The target is a Bacteroidota protein containing the cAMP-binding domain of CRP.

Target sequence: MSAFRNFIESYVRLPDEEWKVIADVLTPVEYKRNEIILQAGEVCRFFGFLEKGLLRYFVEHDGSEVTKFFTVAPYCFTSAYSFRNQVPATESIQALEHSVVYTISLKNADLLLELKHWAVFTRKFTQEVQYQTEQLMMEAKTTPATERYKLLMENYPGIIQRIPLKHLSGFLGIAPQSLSRIRKNYIRDLRK

Starting nanobody, numbered sequentially along the chain: QVKLEESGGGSVQAGGSLRLSCAASGHTSSFRYAGWFRQVPGKEREGVARIRIGDGSTWYADSVRDRFTISQDNAKNTVYLQMNSLKLEDTAIYYCTLSPSGNRGVIGLGTVWGQGTQVTVSS

Structure prediction before any mutation:
């Protein structure tokens, strides 16, 4: 729970009185490895904070799962269009390992928007998510999978190894066998 | 390719001051944040200070608030960390970063790290 306050304060200094209101509306939830947090077709009724764990967002396309991206704690998460408009989600969210989450209902999220610093936080966080999504899309279009894998290993040491090969290969847009070769070559090149 | 070169680390007595510098070279226009992390051996890296390059807004960890100041000189592609009133617990390896985001929660975005500079505070 203190991890959530620290996350908010990375965007805006938060008065104690606002934190008390925020903390009172948090609902703790735990998910097991591989548990679906939100199934496509369901309405997303939460804004979540991931205190511990690793998630993926994915869609089904032509009978196959396509991984959109991964989120690692600490970070906020939701299916934004579904949550804000209360319509069925077009994507699923899945815990890839044991995950500890705090959720906020739509009603309480709307009430929290009356808090000055919470409102600043949500605006800044949403703007950053939009920018991150745009940059991730450009990387996927402009950077070869071998180079993308190298960058992931350099920037997320220990975390990339926690992601199942099939989901990581789907994220990189390559076959699992191709990713296996890239990983073997990366390890070999490190020893040189 | 972007490279970060840190300087200004060293030894200082408690209550003293140090100024860390981080010079960036290469194409940096895709980065929106510069920052400093620190790591005590055996512990995870922790964020110390961050500055948003566009508007200069800053963030500080509670443990350093009012003692440390992050600043930037965009003409020199350089970020500074002024560390005042240093304490024994500030002893760590300090890493400079450039990042497209203020956090690391979405996997796939590239953060560039410096090689680190040792800061040692003695009584």
């Amino acid at each position: 729970m203190s991890a959530f306050r620290n996350f908010i304060e990375s965007y805006v200094r938060l008065p104690d009185e606002e934190w008390k209101v925020i903390a009172d509306v948090l609902t703790p939830v735990e998910y097991k490895r591989n548990e679906i947090i939100l199934q496509a077709g369901e309405v997303c009724r939460f804004f979540g904070f991931l205190e511990k764990g690793l998630l993926r967002y994915f869609v089904e396309h032509d009978g196959s799962e396509v991984t959109k991206f991964f989120t690692v704690a600490p970070y906020c998460f939701t299916s934004a269009y579904s949550f804000r408009n209360q319509v069925p989600a077009t994507e699923s969210i899945q815990a890839l390992e044991h995950s500890v989450v705090y959720t906020i209902s739509l009603k309480n999220a709307d009430l929290l928007l009356e808090l000055k610093h919470w409102a600043v936080f949500t605006r800044k966080f949403t703007q950053e998510v939009q920018y991150q999504t745009e940059q991730l899309m450009m990387e996927a279009k402009t950077t070869p999978a071998t180079e993308r894998y190298k960058l992931l290993m350099e920037n997320y040491p220990g975390i990339i190894q926690r992601i199942p090969l099939k989901h990581l290969s789907g994220f990189l847009g390559i076959a699992p066998q191709s990713l296996s070769r890239i990983r073997k070559n990366y390890i070999r090149d490190l020893r040189k | 390719q972007v490279k970060l070169e840190e300087s200004g680390g060293g030894s200082v007595q408690a209550g003293g001051s140090l100024r860390l510098s981080c010079a960036a070279s290469g194409h940096t226009s895709s980065f929106r944040y510069a920052g400093w992390f620190r790591q005590v051996p055996g512990k995870e890296r922790e964020g110390v200070a961050r500055i948003r390059i566009g508007d200069g807004s800053t963030w500080y960890a509670d443990s350093v608030r009012d003692r440390f100041t992050i600043s930037q000189d965009n003409a020199k592609n350089t970020v500074y960390l002024q560390m005042n009133s240093l304490k024994l617990e500030d002893t760590a390896i300090y890493y400079c970063t450039l990042s497209p985001s203020g956090n690391r929660g979405v996997i796939g975005l590239g953060t560039v790290w410096g090689q680190g500079t040792q800061v040692t505070v003695s009584s």

All structures and binding outcomes here are computational predictions, not measurements.

Problem: Can G105D with G108F, both in the binder's CDR3, be regarded as beneficial for engaging the target?

Solution: No, the pair is predicted to be detrimental. G105 forms a backbone-to-backbone hydrogen bond with the target's strand residue V72, while G108 grazes target L136, E139, L152 and Y156. The mutant has no reliable pose. Either new side chain might crowd the loop, and the starting design is kept.

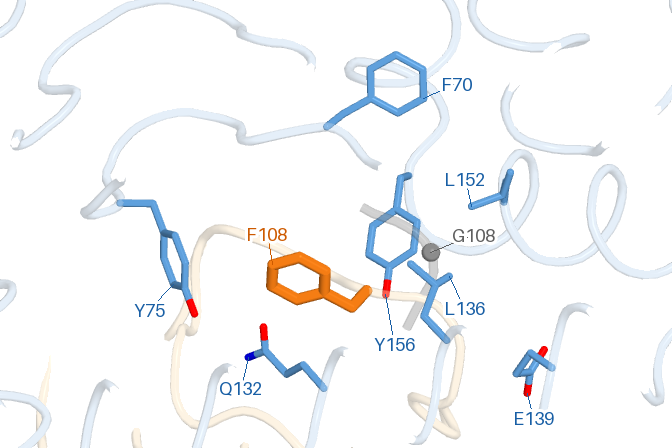
G108F near target L136, E139, L152 and Y156, with the old side chain gray, the new one orange and target residues blue. Dashes in these pictures mark polar contacts in a single prediction; the text counts only contacts that most of the models share.

Problem: Does G105D alone reduce the binder's affinity?

Solution: Yes, predicted affinity decreases, so this mutation is harmful even without G108F. The mutant cannot be placed with confidence. Glycine allows backbone shapes that other residues resist, and pairing with target V72 may need that freedom.

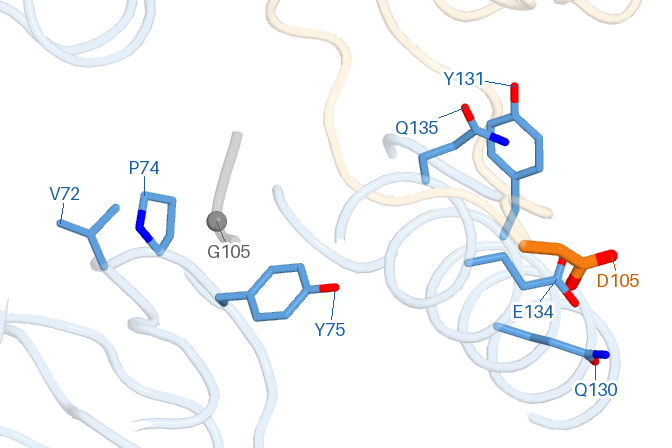
G105D laid onto the earlier pose, near target V72, P74 and Y75.

Problem: How does S101G, in CDR3, alter recognition of the target?

Solution: Predicted recognition worsens. The serine rests against the target's helical E128 and Q132 and hydrogen-bonds to Q132. Glycine has no side chain to offer and may also loosen the loop, although no dependable pose emerges to show this.

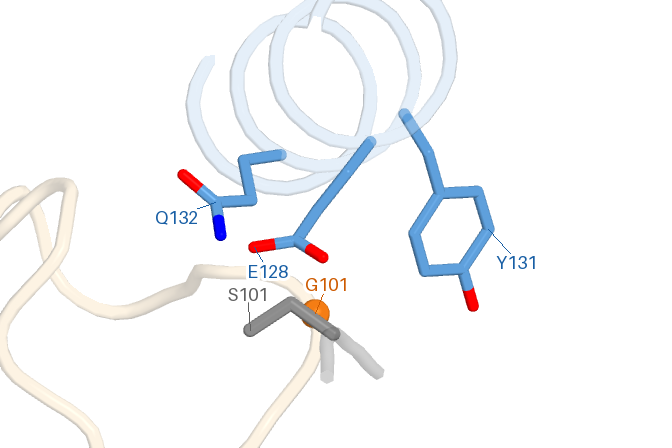
S101G beside target E128, Y131 and Q132.

Problem: Does S101Q with T111S, both in CDR3, impair binding?

Solution: No, predicted binding is left about the same. Q101 keeps the contact and hydrogen bond with target Q132, trading the E128 contact for a hydrogen bond to target Y156. S111 preserves threonine's backbone bond to target N155, and binder N103 gains a bond to target S10. Position 101 seems to accept different polar side chains that reach Q132. With no net gain, the starting design stays.

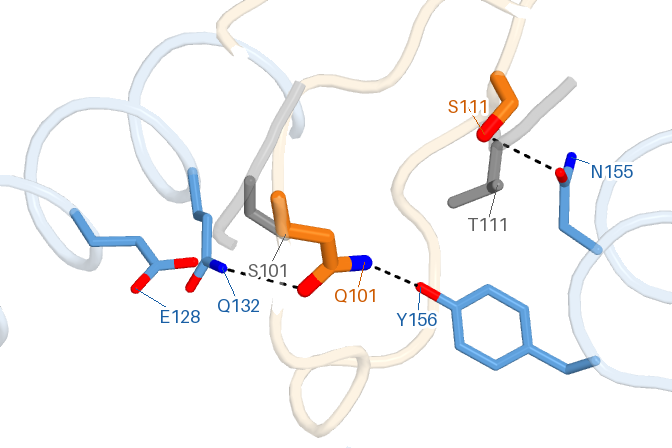
S101Q and T111S with target E128, Q132, N155 and Y156.

Problem: Should N103Y, in CDR3, be considered a gain-of-binding mutation?

Solution: No, it is predicted to lose binding. The asparagine hydrogen-bonds to target Y11 and E128 and lies against target Y75. The mutant's position is uncertain, but tyrosine may be too long to make polar contacts in this space.

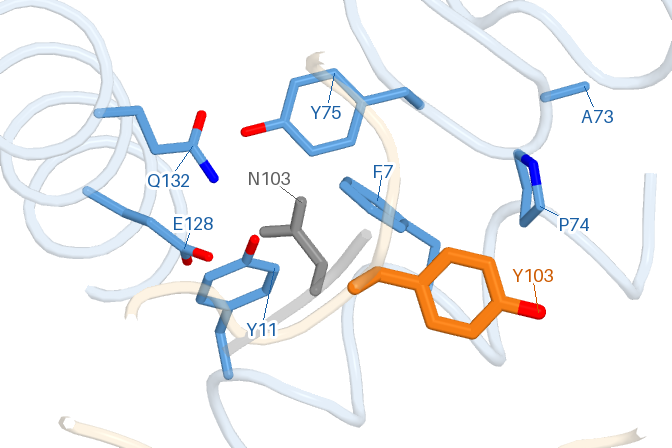
N103Y among target F7, Y11, Y75 and E128.

Problem: Does S101G with G102A strengthen or weaken the complex?

Solution: It weakens the modelled complex, and no trustworthy pose results. In the starting design, binder G102 bonds through its backbone to target E128, next to the contacts of S101. Since S101G is unfavorable alone, this mutant says little about the alanine.

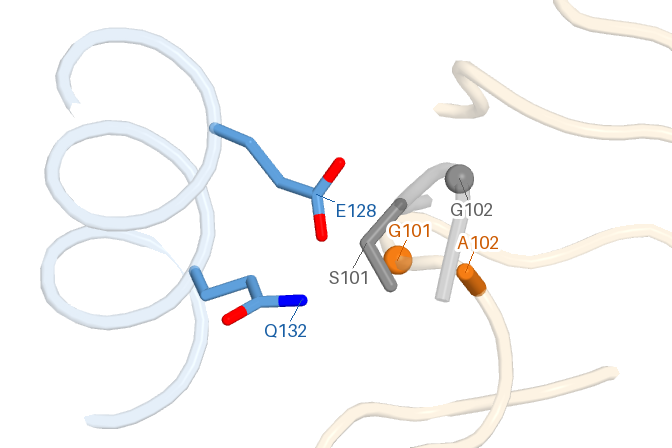
S101G and G102A beside target E128 and Q132.

Problem: Can G102A with G105A be regarded as beneficial?

Solution: No, the computed effect is detrimental. These CDR3 glycines make backbone hydrogen bonds to target E128 and V72 respectively, and the mutant finds no convincing placement. The result fits a need for glycine at 105, as G105D suggests, but does not separate the two mutations.

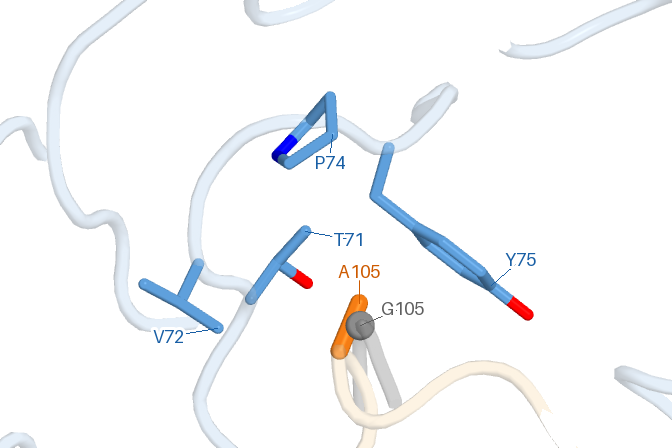
G105A near target T71, V72, P74 and Y75.

Problem: Does L109K, in CDR3, reduce affinity?

Solution: Yes, affinity is expected to fall. The leucine nestles against Q132, Q135 and L136 on a target helix. No reliable pose is found with lysine, whose charged, flexible chain is probably a poor substitute for a branched hydrophobic group here.

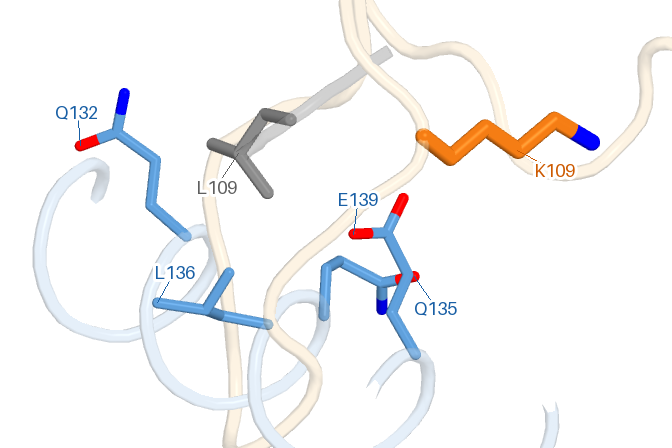
L109K laid onto the earlier pose, near target Q132, Q135, L136 and E139.

Problem: How does Y33N, in CDR1, alter recognition?

Solution: Recognition is predicted to worsen. The tyrosine leans on target E128, and the much shorter asparagine may fail to reach it or to support the neighboring loops. The mutant's pose is too uncertain to tell.

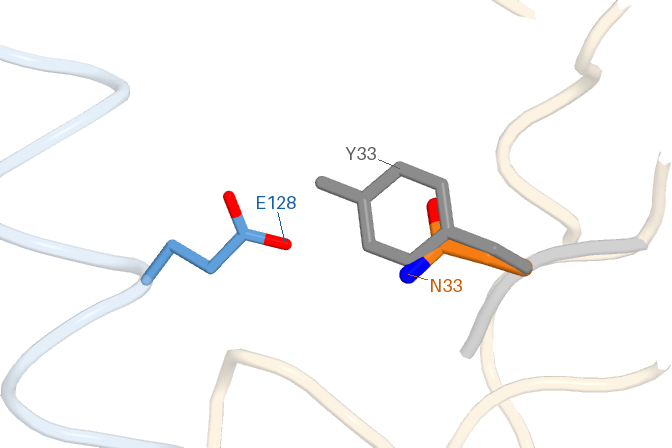
Y33N laid onto the earlier pose, with target E128.

Problem: Does G102A alone impair binding?

Solution: No, it improves predicted binding. A102 keeps the backbone bond to target E128 and adds contact with target Y11. A methyl group against that ring plausibly outweighs the contacts lost between binder W59 and target S10 and between binder R104 and target Y156. The earlier losses with G102A therefore point to its partners, S101G and G105A. This mutant becomes the best design so far, and G102A is carried forward.

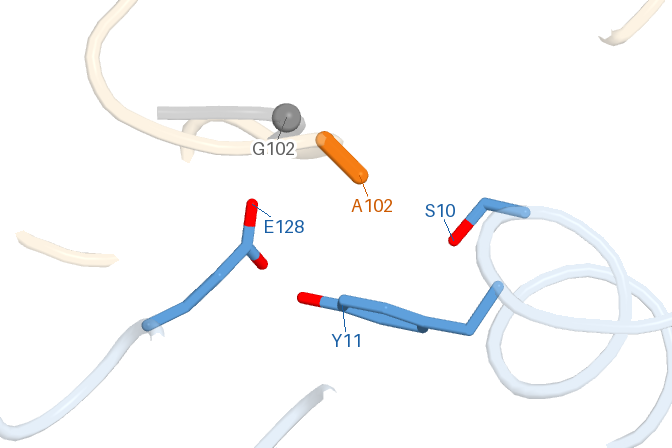
G102A beside target S10, Y11 and E128.

Problem: Should G105L with T111S be considered a gain-of-binding mutant?

Solution: No, it loses predicted binding relative to the best design so far. The binder adopts a different pose, in which L105 meets target F70, Y156 and F171 but the backbone pairing with V72 is gone. S111 has no steady contact, where threonine bonded to target N155. T111S was tolerated alongside S101Q, so the loss of glycine at 105 is the likelier cause.

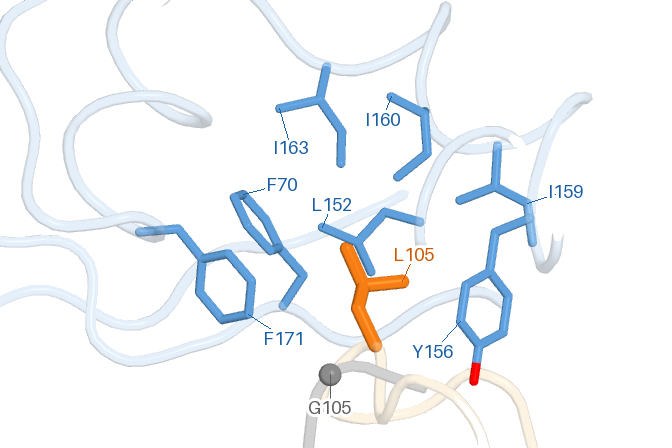
G105L near target F70, Y156 and F171, with the old binder laid onto the new pose.

Problem: Does G108R with G110F, both in CDR3, strengthen or weaken the complex?

Solution: It is predicted to weaken it greatly. G108 skims a largely hydrophobic target patch of L136, L151, L152, Y156 and F171, while G110 brushes target Q135, L151 and N155. No credible pose remains. Arginine's bulk and charge may suit that patch badly, but phenylalanine could also contribute.

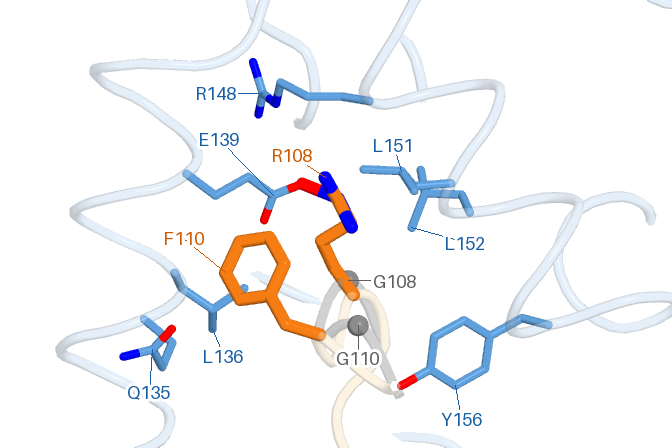
G108R and G110F near target Q135, L136, L151, L152 and Y156.

Problem: Can R52K in CDR2 with V106D in CDR3 be regarded as beneficial?

Solution: No, the pair is computed to be strongly detrimental, and the mutant cannot be reliably positioned. R52 hydrogen-bonds to target Q127 and sits near the like charges of target R123 and K124, a repulsion lysine would retain. V106 fits against target Y75 and Q132, its backbone bonded to target Y156. Burying aspartate there is a plausible cost, though neither mutation is tested alone.

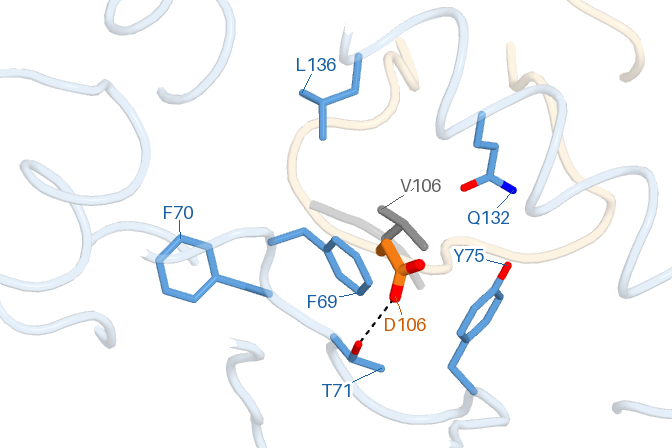
V106D among target F70, Y75, Q132 and L136.

Problem: Does G110R with T111I, both in CDR3, reduce affinity?

Solution: No, predicted affinity increases. Where glycine made only glancing contact, R110 lies along target E139, forms a salt bridge with it and hydrogen-bonds to target T143. I111 gives up threonine's backbone bond to target N155 but presses against N155 and Y156, and the backbone of binder L109 now bonds to N155. Binder R50 and W59 also gain contacts with target S10. Charge pairing and added nonpolar contact may both help, and both mutations enter the best design so far.

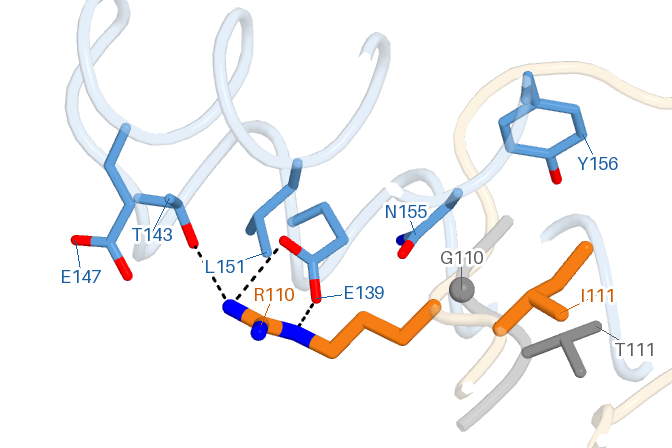
G110R and T111I with target E139, T143, N155 and Y156.

Problem: How does S30T in CDR1 with G108T in CDR3 alter recognition?

Solution: Modelled recognition worsens sharply. T30 retains serine's backbone bond to target Y131. G108 now has a backbone bond to target Y156, which threonine loses. Binder L109 also loses its hold on target L136 and N155, and R110 its bond to target T143. Despite some new contacts elsewhere, the pattern suggests that branched threonine distorts this stretch of CDR3, although G108T is not isolated.

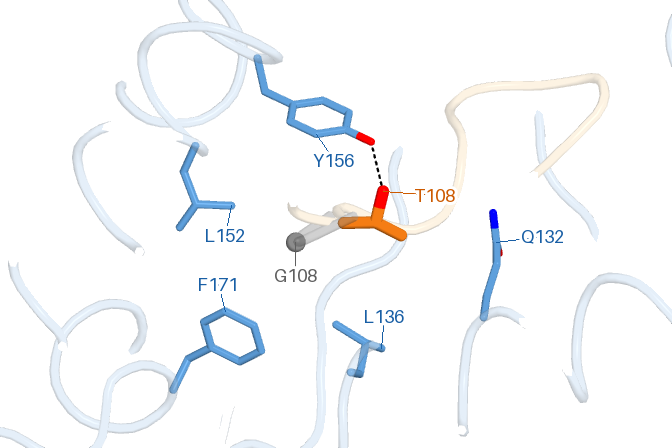
G108T near target L136, L152 and Y156.

Problem: Does Y33R impair binding?

Solution: Yes, predicted binding is severely impaired. Arginine replaces tyrosine's hydrogen bond to target E128 with a salt bridge. Binder R50 loses its bond to target S10, while binder P100 gains contact with target Q135. These changes do not readily explain so large a drop. Taken with Y33N, the result suggests that the aromatic ring matters more than an opposite charge.

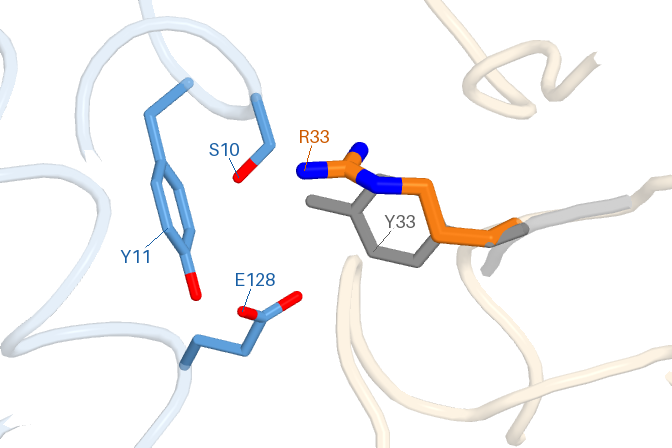
Y33R with target S10, Y11 and E128.

Problem: Should N103H with R104F, both in CDR3, be considered a gain-of-binding mutant?

Solution: Yes, it gains predicted binding, and both mutations are kept. By this stage N103 touches target F7 and Y75 and hydrogen-bonds to Y11. H103 loses that bond but fits among F7, S10, Y11 and Y75, bonding to S10 and the backbone of F7. A compact polar ring may suit this space where the longer tyrosine does not. F104, like the arginine before it, only brushes target V72 and Y156, and binder I107 loses contact with target I159. The contacts point to histidine, but the gain belongs to the pair.

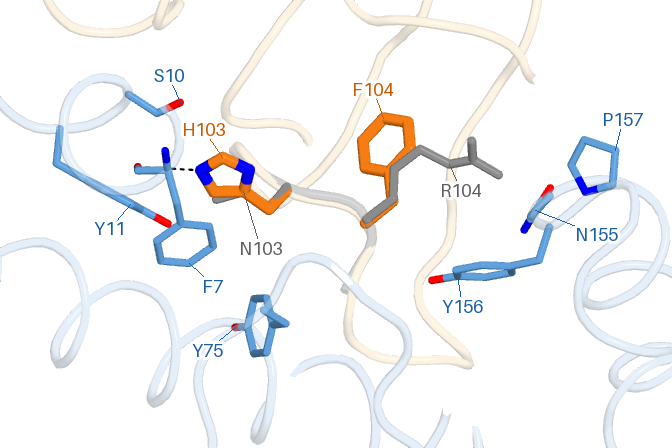
N103H and R104F with target F7, S10, Y11, Y75 and Y156.

The best design overall carries G102A, N103H, R104F, G110R and T111I. Its interface is modelled with confidence, and it is predicted to bind far better than the starting nanobody.

Final sequence: QVKLEESGGGSVQAGGSLRLSCAASGHTSSFRYAGWFRQVPGKEREGVARIRIGDGSTWYADSVRDRFTISQDNAKNTVYLQMNSLKLEDTAIYYCTLSPSAHFGVIGLRIVWGQGTQVTVSS

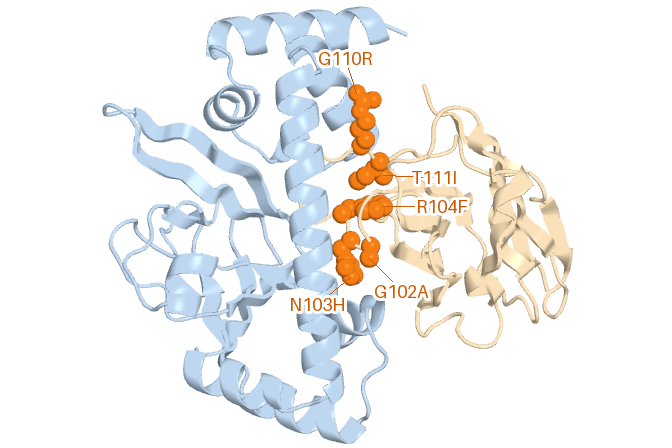
The final complex, with the target pale blue, the binder pale orange and side chains that differ from the start as orange spheres.

Against this target, the predictions favor an interface carried mainly by CDR3. Binder G105 and I107 pair their backbones with target V72 and F70, while hydrophobic V106, I107 and L109 cover target Y75, F70 and L136 respectively. Glycine is preferred at 105 and probably at 108, where every replacement comes with a loss, though always alongside another mutation.

Around this core, the predictions favor a polar side chain at binder position 101 against target Q132, alanine at 102 against target Y11, and tyrosine at 33 against target E128. With support from paired mutations only, they also favor histidine at 103 among the target's aromatic rings, arginine at 110 opposite target E139, and isoleucine at 111 over target N155 and Y156.

They argue against glycine at 101, tyrosine at 103, charge at 109 and probably 106, and giving up the ring at 33, even for a salt bridge.